Fitting a nanobody to a bacterial DUF2132 protein

A tyrosine near the end of a helix is the landmark of this site on a bacterial DUF2132 domain-containing protein. The starting nanobody meets it with its CDR2 loop, which also reaches a long, highly charged helix alongside. All binding outcomes and structures described here come from computation, and none is measured.

Target sequence: MTSQEQPRNPLHGLTLERIVTDLVDYYGWRELGRRVPVRCFNLDPSISSSLKFLRKTPWAREQVEQLYVQTRRADEREQQRRAKRAESSED

Starting nanobody: QVKLQESGGGLVQPGESLTLSCAVSVRLSGGAVAGWYRQAPGKQREMVASIRSNIGTYYLDSVKGRFTVSRDNTKNTVKLQMNSLKPEDTAIYYCNAVIREDGETYEYWGQGTQVTVSS

A model of the two together, with the target as the first chain:
């Protein structure tokens, strides 16, 4: 199965642990807690405690998953802009 | 201070694969962007692929589906898996990292590694 099925499910093949780990690496706990204001990100946060909370809390998990998709899309647009700027700078 | 060292370039036949590796002398934070650029003789340098954390990736349209960028923070390496290589992929490939600290942006480049795909 290839990743070319992206339009139907942008989270295909990703575990919740991978999603949370990547978001924490990308944002840090403080910014993550600002963007998804749940207790597990703001009070003594850890990957383990966050996973326990999110697995039991579908509305919070949905927000985390939406943030992941939004973050990937926004970063792709930023890198497209960098790619165009790099071409111009090398003239 | 920060050093980037590419390896894995060489001469290959069309359709073959190469893996480029970039050793980074410091640990890259999650906010850092690492990536690969290439420049063929007489052409402009172009971004081939970039990655911020394991969440944000970008690929040049002509390499999508053939190239994969990845980052291993435990080994401080950035890799570019290049499959189904074509003569138009012939270029010097440069590793690049962009790091933000205290409101400042620092950009670092490797010295490049040659990839040649026979025509």

Residues are numbered sequentially along each chain, not by an antibody scheme. Mutations are always in the nanobody, and each design is made from, and compared with, the best design so far.

Q: What happens with asparagine in place of Ser50 and tyrosine in place of Arg52? In CDR2, Ser50 hydrogen-bonds to target Gln79, while Arg52 rests on target Tyr26 and forms salt bridges with Asp75 and Glu78.

A: Predicted affinity falls, and no reliable pose emerges. Tyrosine cannot replace the positive charge facing those acids, a likely cost, though the asparagine may contribute.

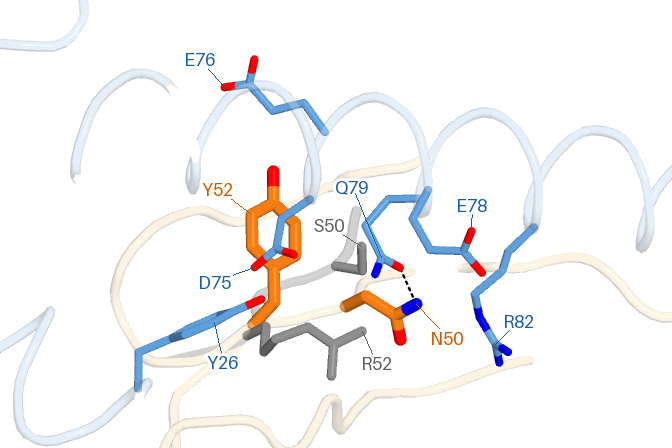
Tyrosine in place of Arg52 and asparagine in place of Ser50, with old side chains gray, new ones orange, and target residues, including Tyr26, Asp75, Glu78 and Gln79, blue. In every panel, a dashed line is a polar contact in that particular model; a bond that most other predictions lack is treated as absent in the text.

Q: Tyr58 of CDR2 lies against target Gln79, Gln80 and Ala83. What does threonine in place of Tyr58 do?

A: This design is expected to be a weaker binder. Its placement is uncertain, but threonine is probably too short to cover the stretch of helix that the ring does.

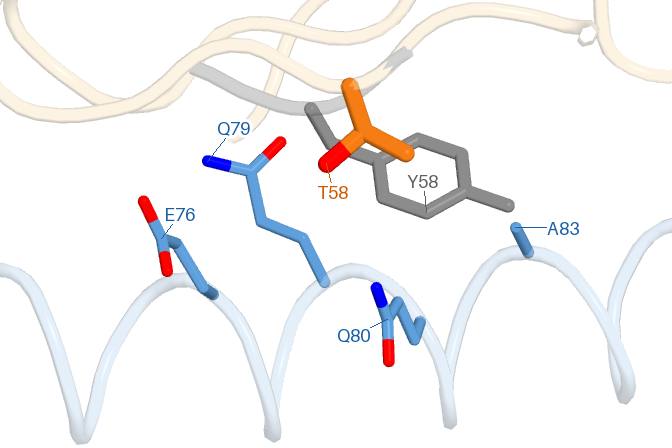
Threonine in place of Tyr58, near target Gln79, Gln80 and Ala83.

Q: Ile55 of CDR2 nestles among target Asp22, Leu23, Tyr26, Tyr68, Thr71 and Arg72. How does phenylalanine in place of Ile55 fare?

A: Predicted affinity falls, so the starting nanobody remains the best design so far. There is no dependable structure to inspect. Both side chains are hydrophobic, which suggests that shape matters in this pocket between helices.

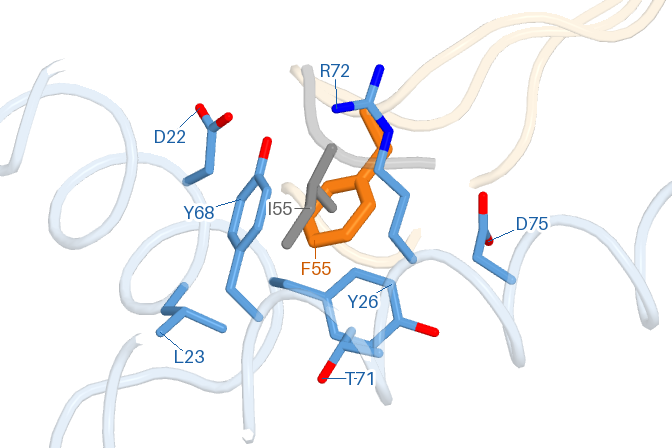
Phenylalanine in place of Ile55, among target Leu23, Tyr26, Tyr68 and Arg72.

Q: What about tyrosine in place of Gly30 and glycine in place of Glu104? Gly30 in CDR1 only grazes target Asp25, and Glu104 in CDR3 has no lasting target contact.

A: Predicted affinity rises, and both mutations are carried forward. Tyr30 lies against target Asp25, Tyr27 and Gly28. Nanobody Gly31 gains a backbone-to-backbone hydrogen bond with target Tyr26, and nanobody Ser53 gains a bond to the backbone of target Asp22 and packing against Asp25. The ring plausibly anchors CDR1 at the helix end, although its effect is not separated from that of Gly104.

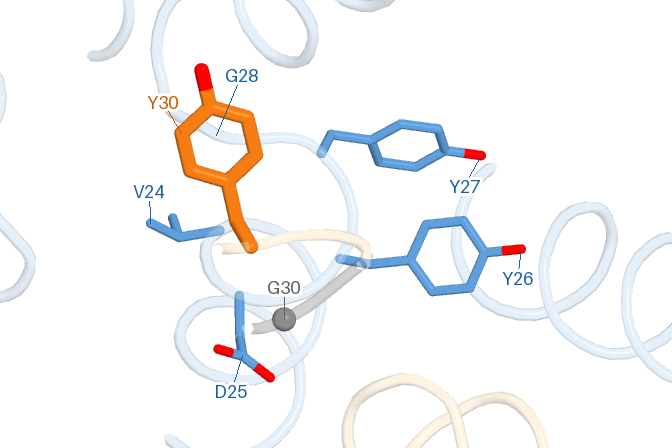
Tyrosine in place of Gly30, beside target Asp25, Tyr27 and Gly28.

Q: Ser53 of CDR2 now hydrogen-bonds to target Asp25 and the Asp22 backbone, and sits against Asp25 and Tyr26. What follows from tyrosine in place of Ser53?

A: Predicted affinity falls sharply, and the complex cannot be modelled with confidence. A large ring probably cannot fit where serine's small hydroxyl reaches the target backbone.

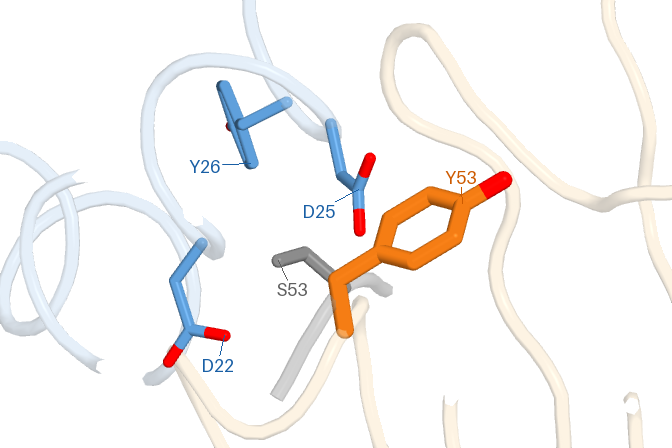
Tyrosine in place of Ser53, near target Asp22, Asp25 and Tyr26.

Q: How does a design fare with serine in place of Tyr30, tryptophan in place of Val33 and glycine in place of Ser53? Tyr30 covers the target's helix end, Val33 of CDR1 brushes target Gln79 and Arg82, and Ser53 bonds to target Asp22 and Asp25.

A: It is expected to be a much weaker binder, with no settled pose. The lost ring, the lost hydroxyl at position 53 and tryptophan's bulk could each be responsible.

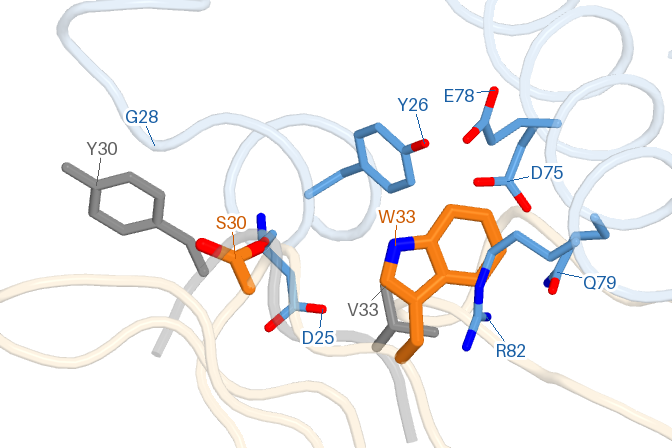
Serine in place of Tyr30 and tryptophan in place of Val33, with target Asp25, Gly28, Gln79 and Arg82.

Q: Ile55 fills the pocket by target Leu23 and Tyr68, while Asn96 of CDR3 hardly reaches target Arg82. What comes of valine in place of Ile55 and phenylalanine in place of Asn96?

A: Predicted affinity falls steeply, leaving no trustworthy pose. Valine may underfill the pocket, or phenylalanine may crowd its neighbours.

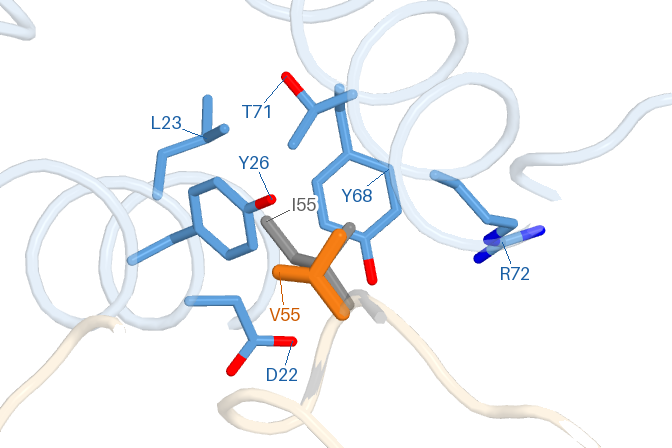
Valine in place of Ile55, among target Leu23, Tyr26, Tyr68 and Thr71.

Q: What is the effect of isoleucine in place of Leu28, leucine in place of Val33 and isoleucine in place of Thr57? In CDR1, Leu28 makes no steady target contact and Val33 skims target Gln79 and Arg82. Thr57 in CDR2 skims target Asp75.

A: The design is expected to be a stronger binder, and all three mutations stay. Leu33 now packs against target Gln79 and Arg82, while Ile28 and Ile57 add no contact. Leucine's longer reach is a plausible reason, though it is not tested alone. The gain comes despite lost hydrogen bonds from nanobody Ser50 to target Gln79 and from nanobody Ser53 to target Asp25.

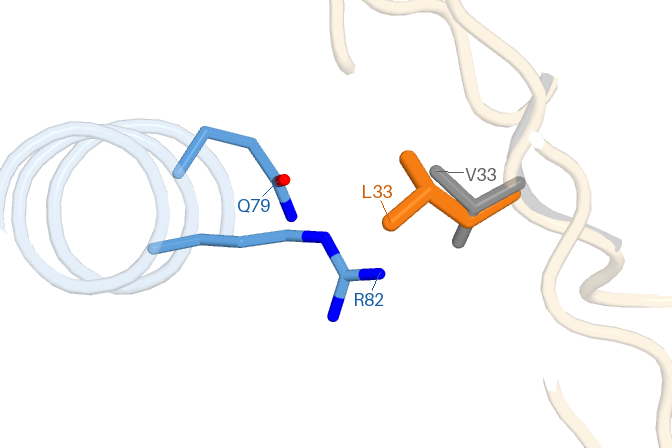
Leucine in place of Val33, beside target Gln79 and Arg82.

Q: Ser53 still bonds to the backbone of target Asp22, and Ile57 lightly touches target Asp75. What about histidine in place of both Ser53 and Ile57?

A: Predicted affinity falls a long way. With no reliable pose the cause is uncertain, but crowding at position 53 would agree with the tyrosine result there.

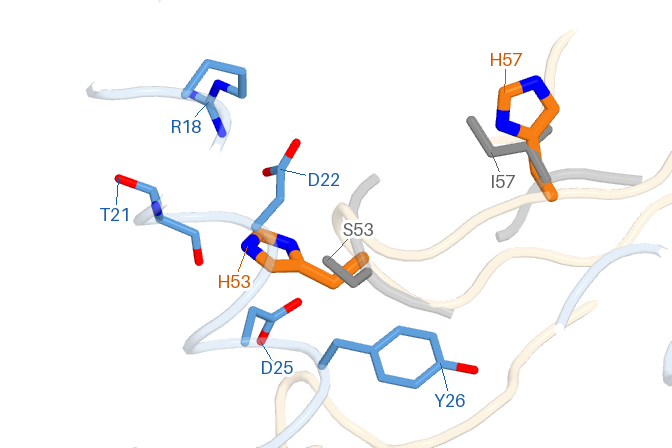
Histidine in place of Ser53 and Ile57, laid onto the earlier design's pose near target Asp22, Asp25 and Tyr26.

Q: What happens with histidine in place of Tyr30, isoleucine in place of Ser50 and glutamine in place of Glu107? Tyr30 covers target Asp25, Tyr27 and Gly28, Ser50 grazes target Gln79, and Glu107 of CDR3 forms a salt bridge with target Arg82.

A: A much weaker binder is expected. His30 keeps target Tyr27 and Gly28 but not Asp25, Ile50 only grazes Gln79, and neutral Gln107 loses the salt bridge. Nanobody Leu33 and Asn54 lose packing on target Gln79 and Asp22 respectively. Together these losses probably outweigh the restored bond from Ser53 to target Asp25.

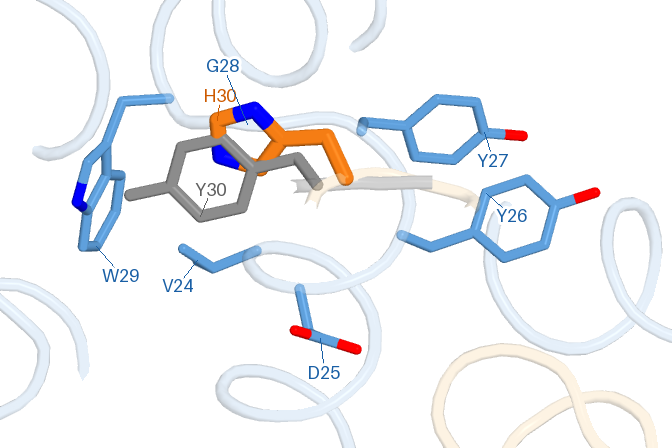
Histidine in place of Tyr30, beside target Asp25, Tyr27 and Gly28.

Q: In CDR2, Ser50 brushes target Gln79, Asn54 hydrogen-bonds to target Asp22, and Tyr58 lies along the long helix. What results from asparagine in place of Ser50, aspartate in place of Asn54 and valine in place of Tyr58?

A: Predicted affinity falls heavily, and the pose is unresolved. Aspartate may be repelled by target Asp22, and valine lacks the ring's broad surface.

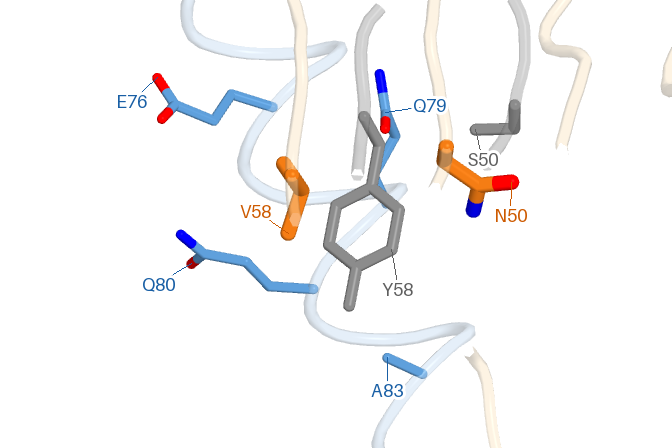
Valine in place of Tyr58 and asparagine in place of Ser50, near target Gln79, Gln80 and Ala83.

Q: What about arginine in place of both Ser50 and Ser53, with lysine in place of Tyr58? Ser50 is at the edge of target Gln79, Ser53 meets target Asp22, Asp25 and Tyr26, and Tyr58 covers target Gln79, Gln80 and Ala83.

A: This is expected to be a far weaker binder, with no convincing pose. Although the site is rich in acids, any attraction seems unable to offset the added bulk and lost packing.

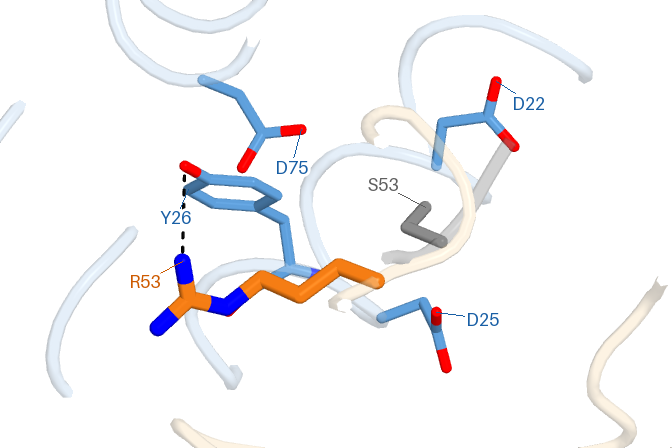
Arginine in place of Ser53, near target Asp22, Asp25, Tyr26 and Asp75.

Q: Ala34 of CDR1 has no steady contact with the target. What does leucine in place of Ala34 do?

A: Predicted affinity rises, and this becomes the best design so far. Leu34 makes no steady target contact either, and nanobody Arg52 loses a hydrogen bond to target Tyr26, so the contacts do not explain the gain. Better packing inside the nanobody is one possibility.

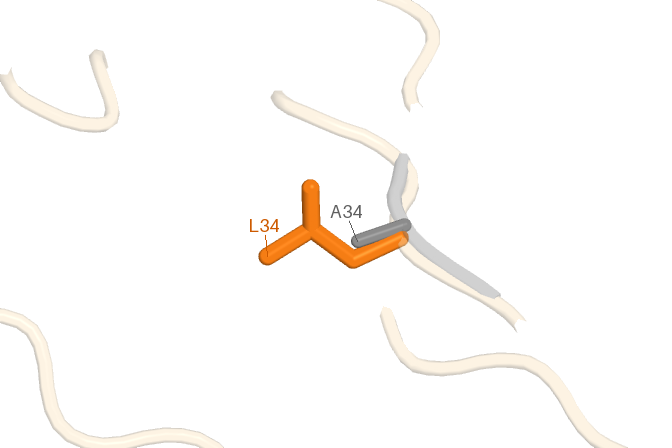
Leucine in place of Ala34, with no target residue close enough to be drawn.

Q: Ser53 bonds to the backbone of target Asp22 and rests on Asp25 and Tyr26. How does phenylalanine in place of Ser53 fare?

A: Predicted affinity falls sharply. Phe53 packs against target Asp22, Tyr26 and Arg72 but has no hydroxyl to offer. Nanobody Tyr30 leaves target Tyr27 and Gly28, and nanobody Gly31 loses its backbone bond with target Asp25. The ring apparently finds room at the expense of CDR1.

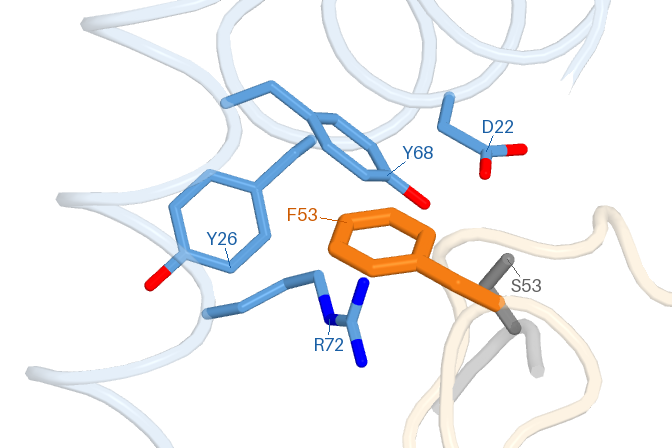
Phenylalanine in place of Ser53, with the old binder laid onto the new pose near target Asp22, Tyr26, Tyr68 and Arg72.

Q: Gly31 of CDR1 bonds backbone to backbone with target Asp25 and Tyr26, and Ile55 occupies the pocket between the helices. What comes of arginine in place of Gly31 and methionine in place of Ile55?

A: The expected result is a much weaker binder. Arg31 only brushes target Tyr26, Met55 misses target Leu23 and Arg72, and nanobody Ser53 loses its bond to target Asp22. New contacts form with target Asp75 and Gln79, but they seem not to repay the looser fit.

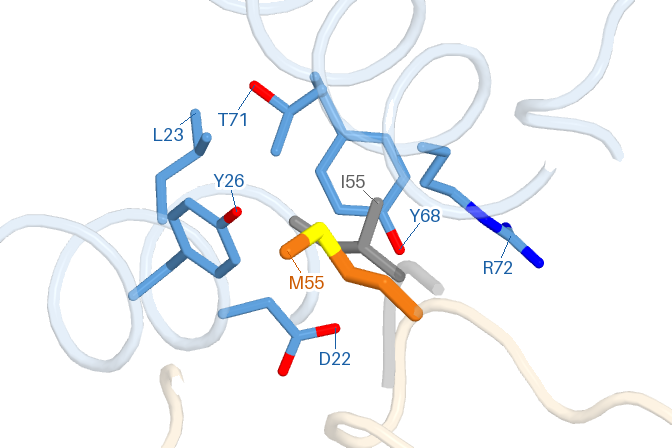
Methionine in place of Ile55, among target Leu23, Tyr26, Tyr68 and Arg72.

Q: What follows from glycine in place of Tyr30 and serine in place of both Gly31 and Ala32? Tyr30 covers the target's helix end, Gly31 bonds to its backbone, and Ala32 has no lasting target contact.

A: Predicted affinity falls steeply, even though nanobody Ser53 regains its bond to target Asp25. Gly30 and Ser31 merely skim the target, and Ser32 adds no contact. Losing both the ring and the backbone bonds is the likely cause.

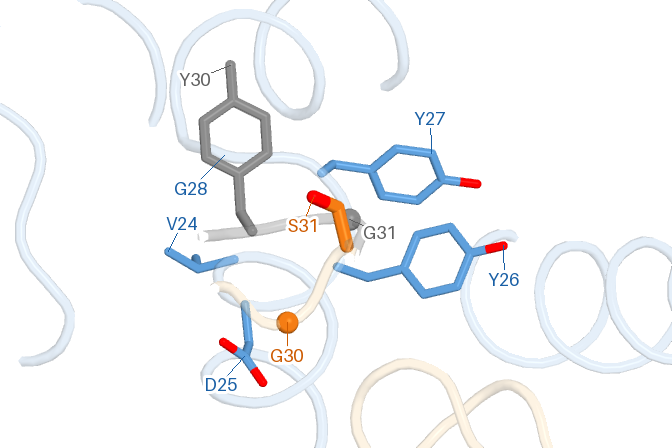
Glycine in place of Tyr30 and serine in place of Gly31, beside target Asp25, Tyr26, Tyr27 and Gly28.

Q: Arg52 pairs with target Asp75 and Glu78, Ile55 fills the pocket, and Tyr58 covers target Gln79, Gln80 and Ala83. What happens with lysine in place of Arg52, methionine in place of Ile55 and glutamine in place of Tyr58?

A: A far weaker binder is expected, and no clear pose emerges. Lysine keeps the charge and methionine the hydrophobicity, but all three mutations change shape, and any could be at fault.

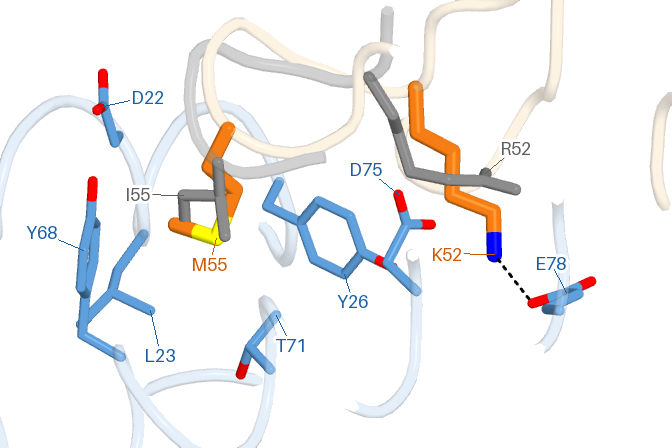
Methionine in place of Ile55 and lysine in place of Arg52, near target Leu23, Tyr26, Asp75 and Glu78.

Q: What about glycine in place of Tyr30 and aspartate in place of Glu107? Tyr30 lies on target Asp25, Tyr27 and Gly28, and Glu107 pairs with target Arg82.

A: Predicted affinity falls greatly. Asp107 keeps the salt bridge, but Gly30 only grazes the target. Nanobody Gly31 loses its bond with target Tyr26, and framework Arg71 loses its salt bridge with target Asp25, though Ser53 bonds to that aspartate again. This points to the missing ring without ruling out a cost from the shorter acid.

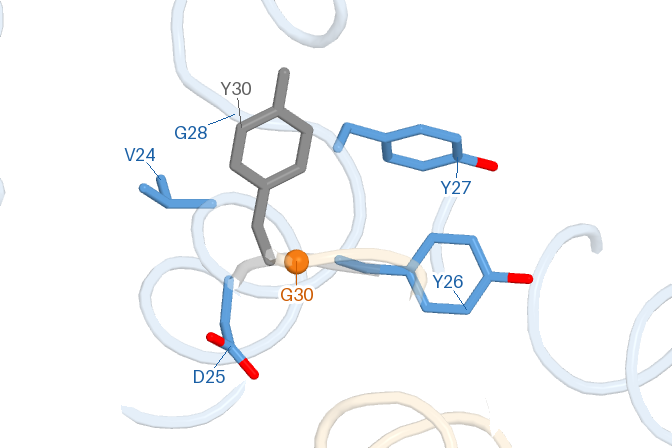
Glycine in place of Tyr30, beside target Asp25, Tyr26, Tyr27 and Gly28.

The best design overall carries Ile28, Tyr30, Leu33, Leu34, Ile57 and Gly104. It is expected to be a much stronger binder than the starting nanobody, and its interface is modelled with confidence.

Final nanobody: QVKLQESGGGLVQPGESLTLSCAVSVRISYGALLGWYRQAPGKQREMVASIRSNIGIYYLDSVKGRFTVSRDNTKNTVKLQMNSLKPEDTAIYYCNAVIREDGGTYEYWGQGTQVTVSS

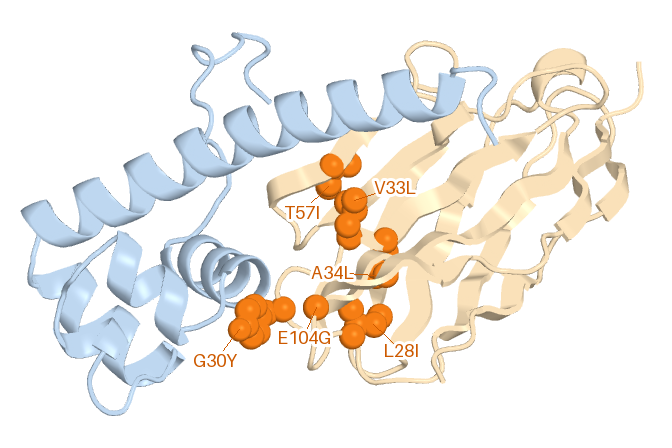
The whole final complex, with the target pale blue, the nanobody pale orange and the side chains that differ from the start as orange spheres.

The predictions favor a binder that holds both the helix end around target Tyr26 and the long helix beside it. At the helix end, they favor tyrosine at nanobody position 30, glycine at 31 for a close backbone approach, and a small hydrogen-bonding serine at 53, supported by Asn54 and framework Arg71. Isoleucine at 55 suits the pocket between the helices.

Along the long helix, the favored nanobody sets Arg52 against target Asp75 and Glu78, Glu107 against target Arg82, and Leu33 and the Tyr58 ring around target Gln79. Framework Tyr37, Gln44 and Met47 extend that contact but are untested. Leucine at 34 is favored without any steady target contact.

The predictions argue most clearly against bulk at position 53, phenylalanine at 55 and trading the ring at 58 for a short side chain. Designs that give up Tyr30, Gly31 or the charges at 52 and 107 also fare poorly, though that evidence comes from combined mutations.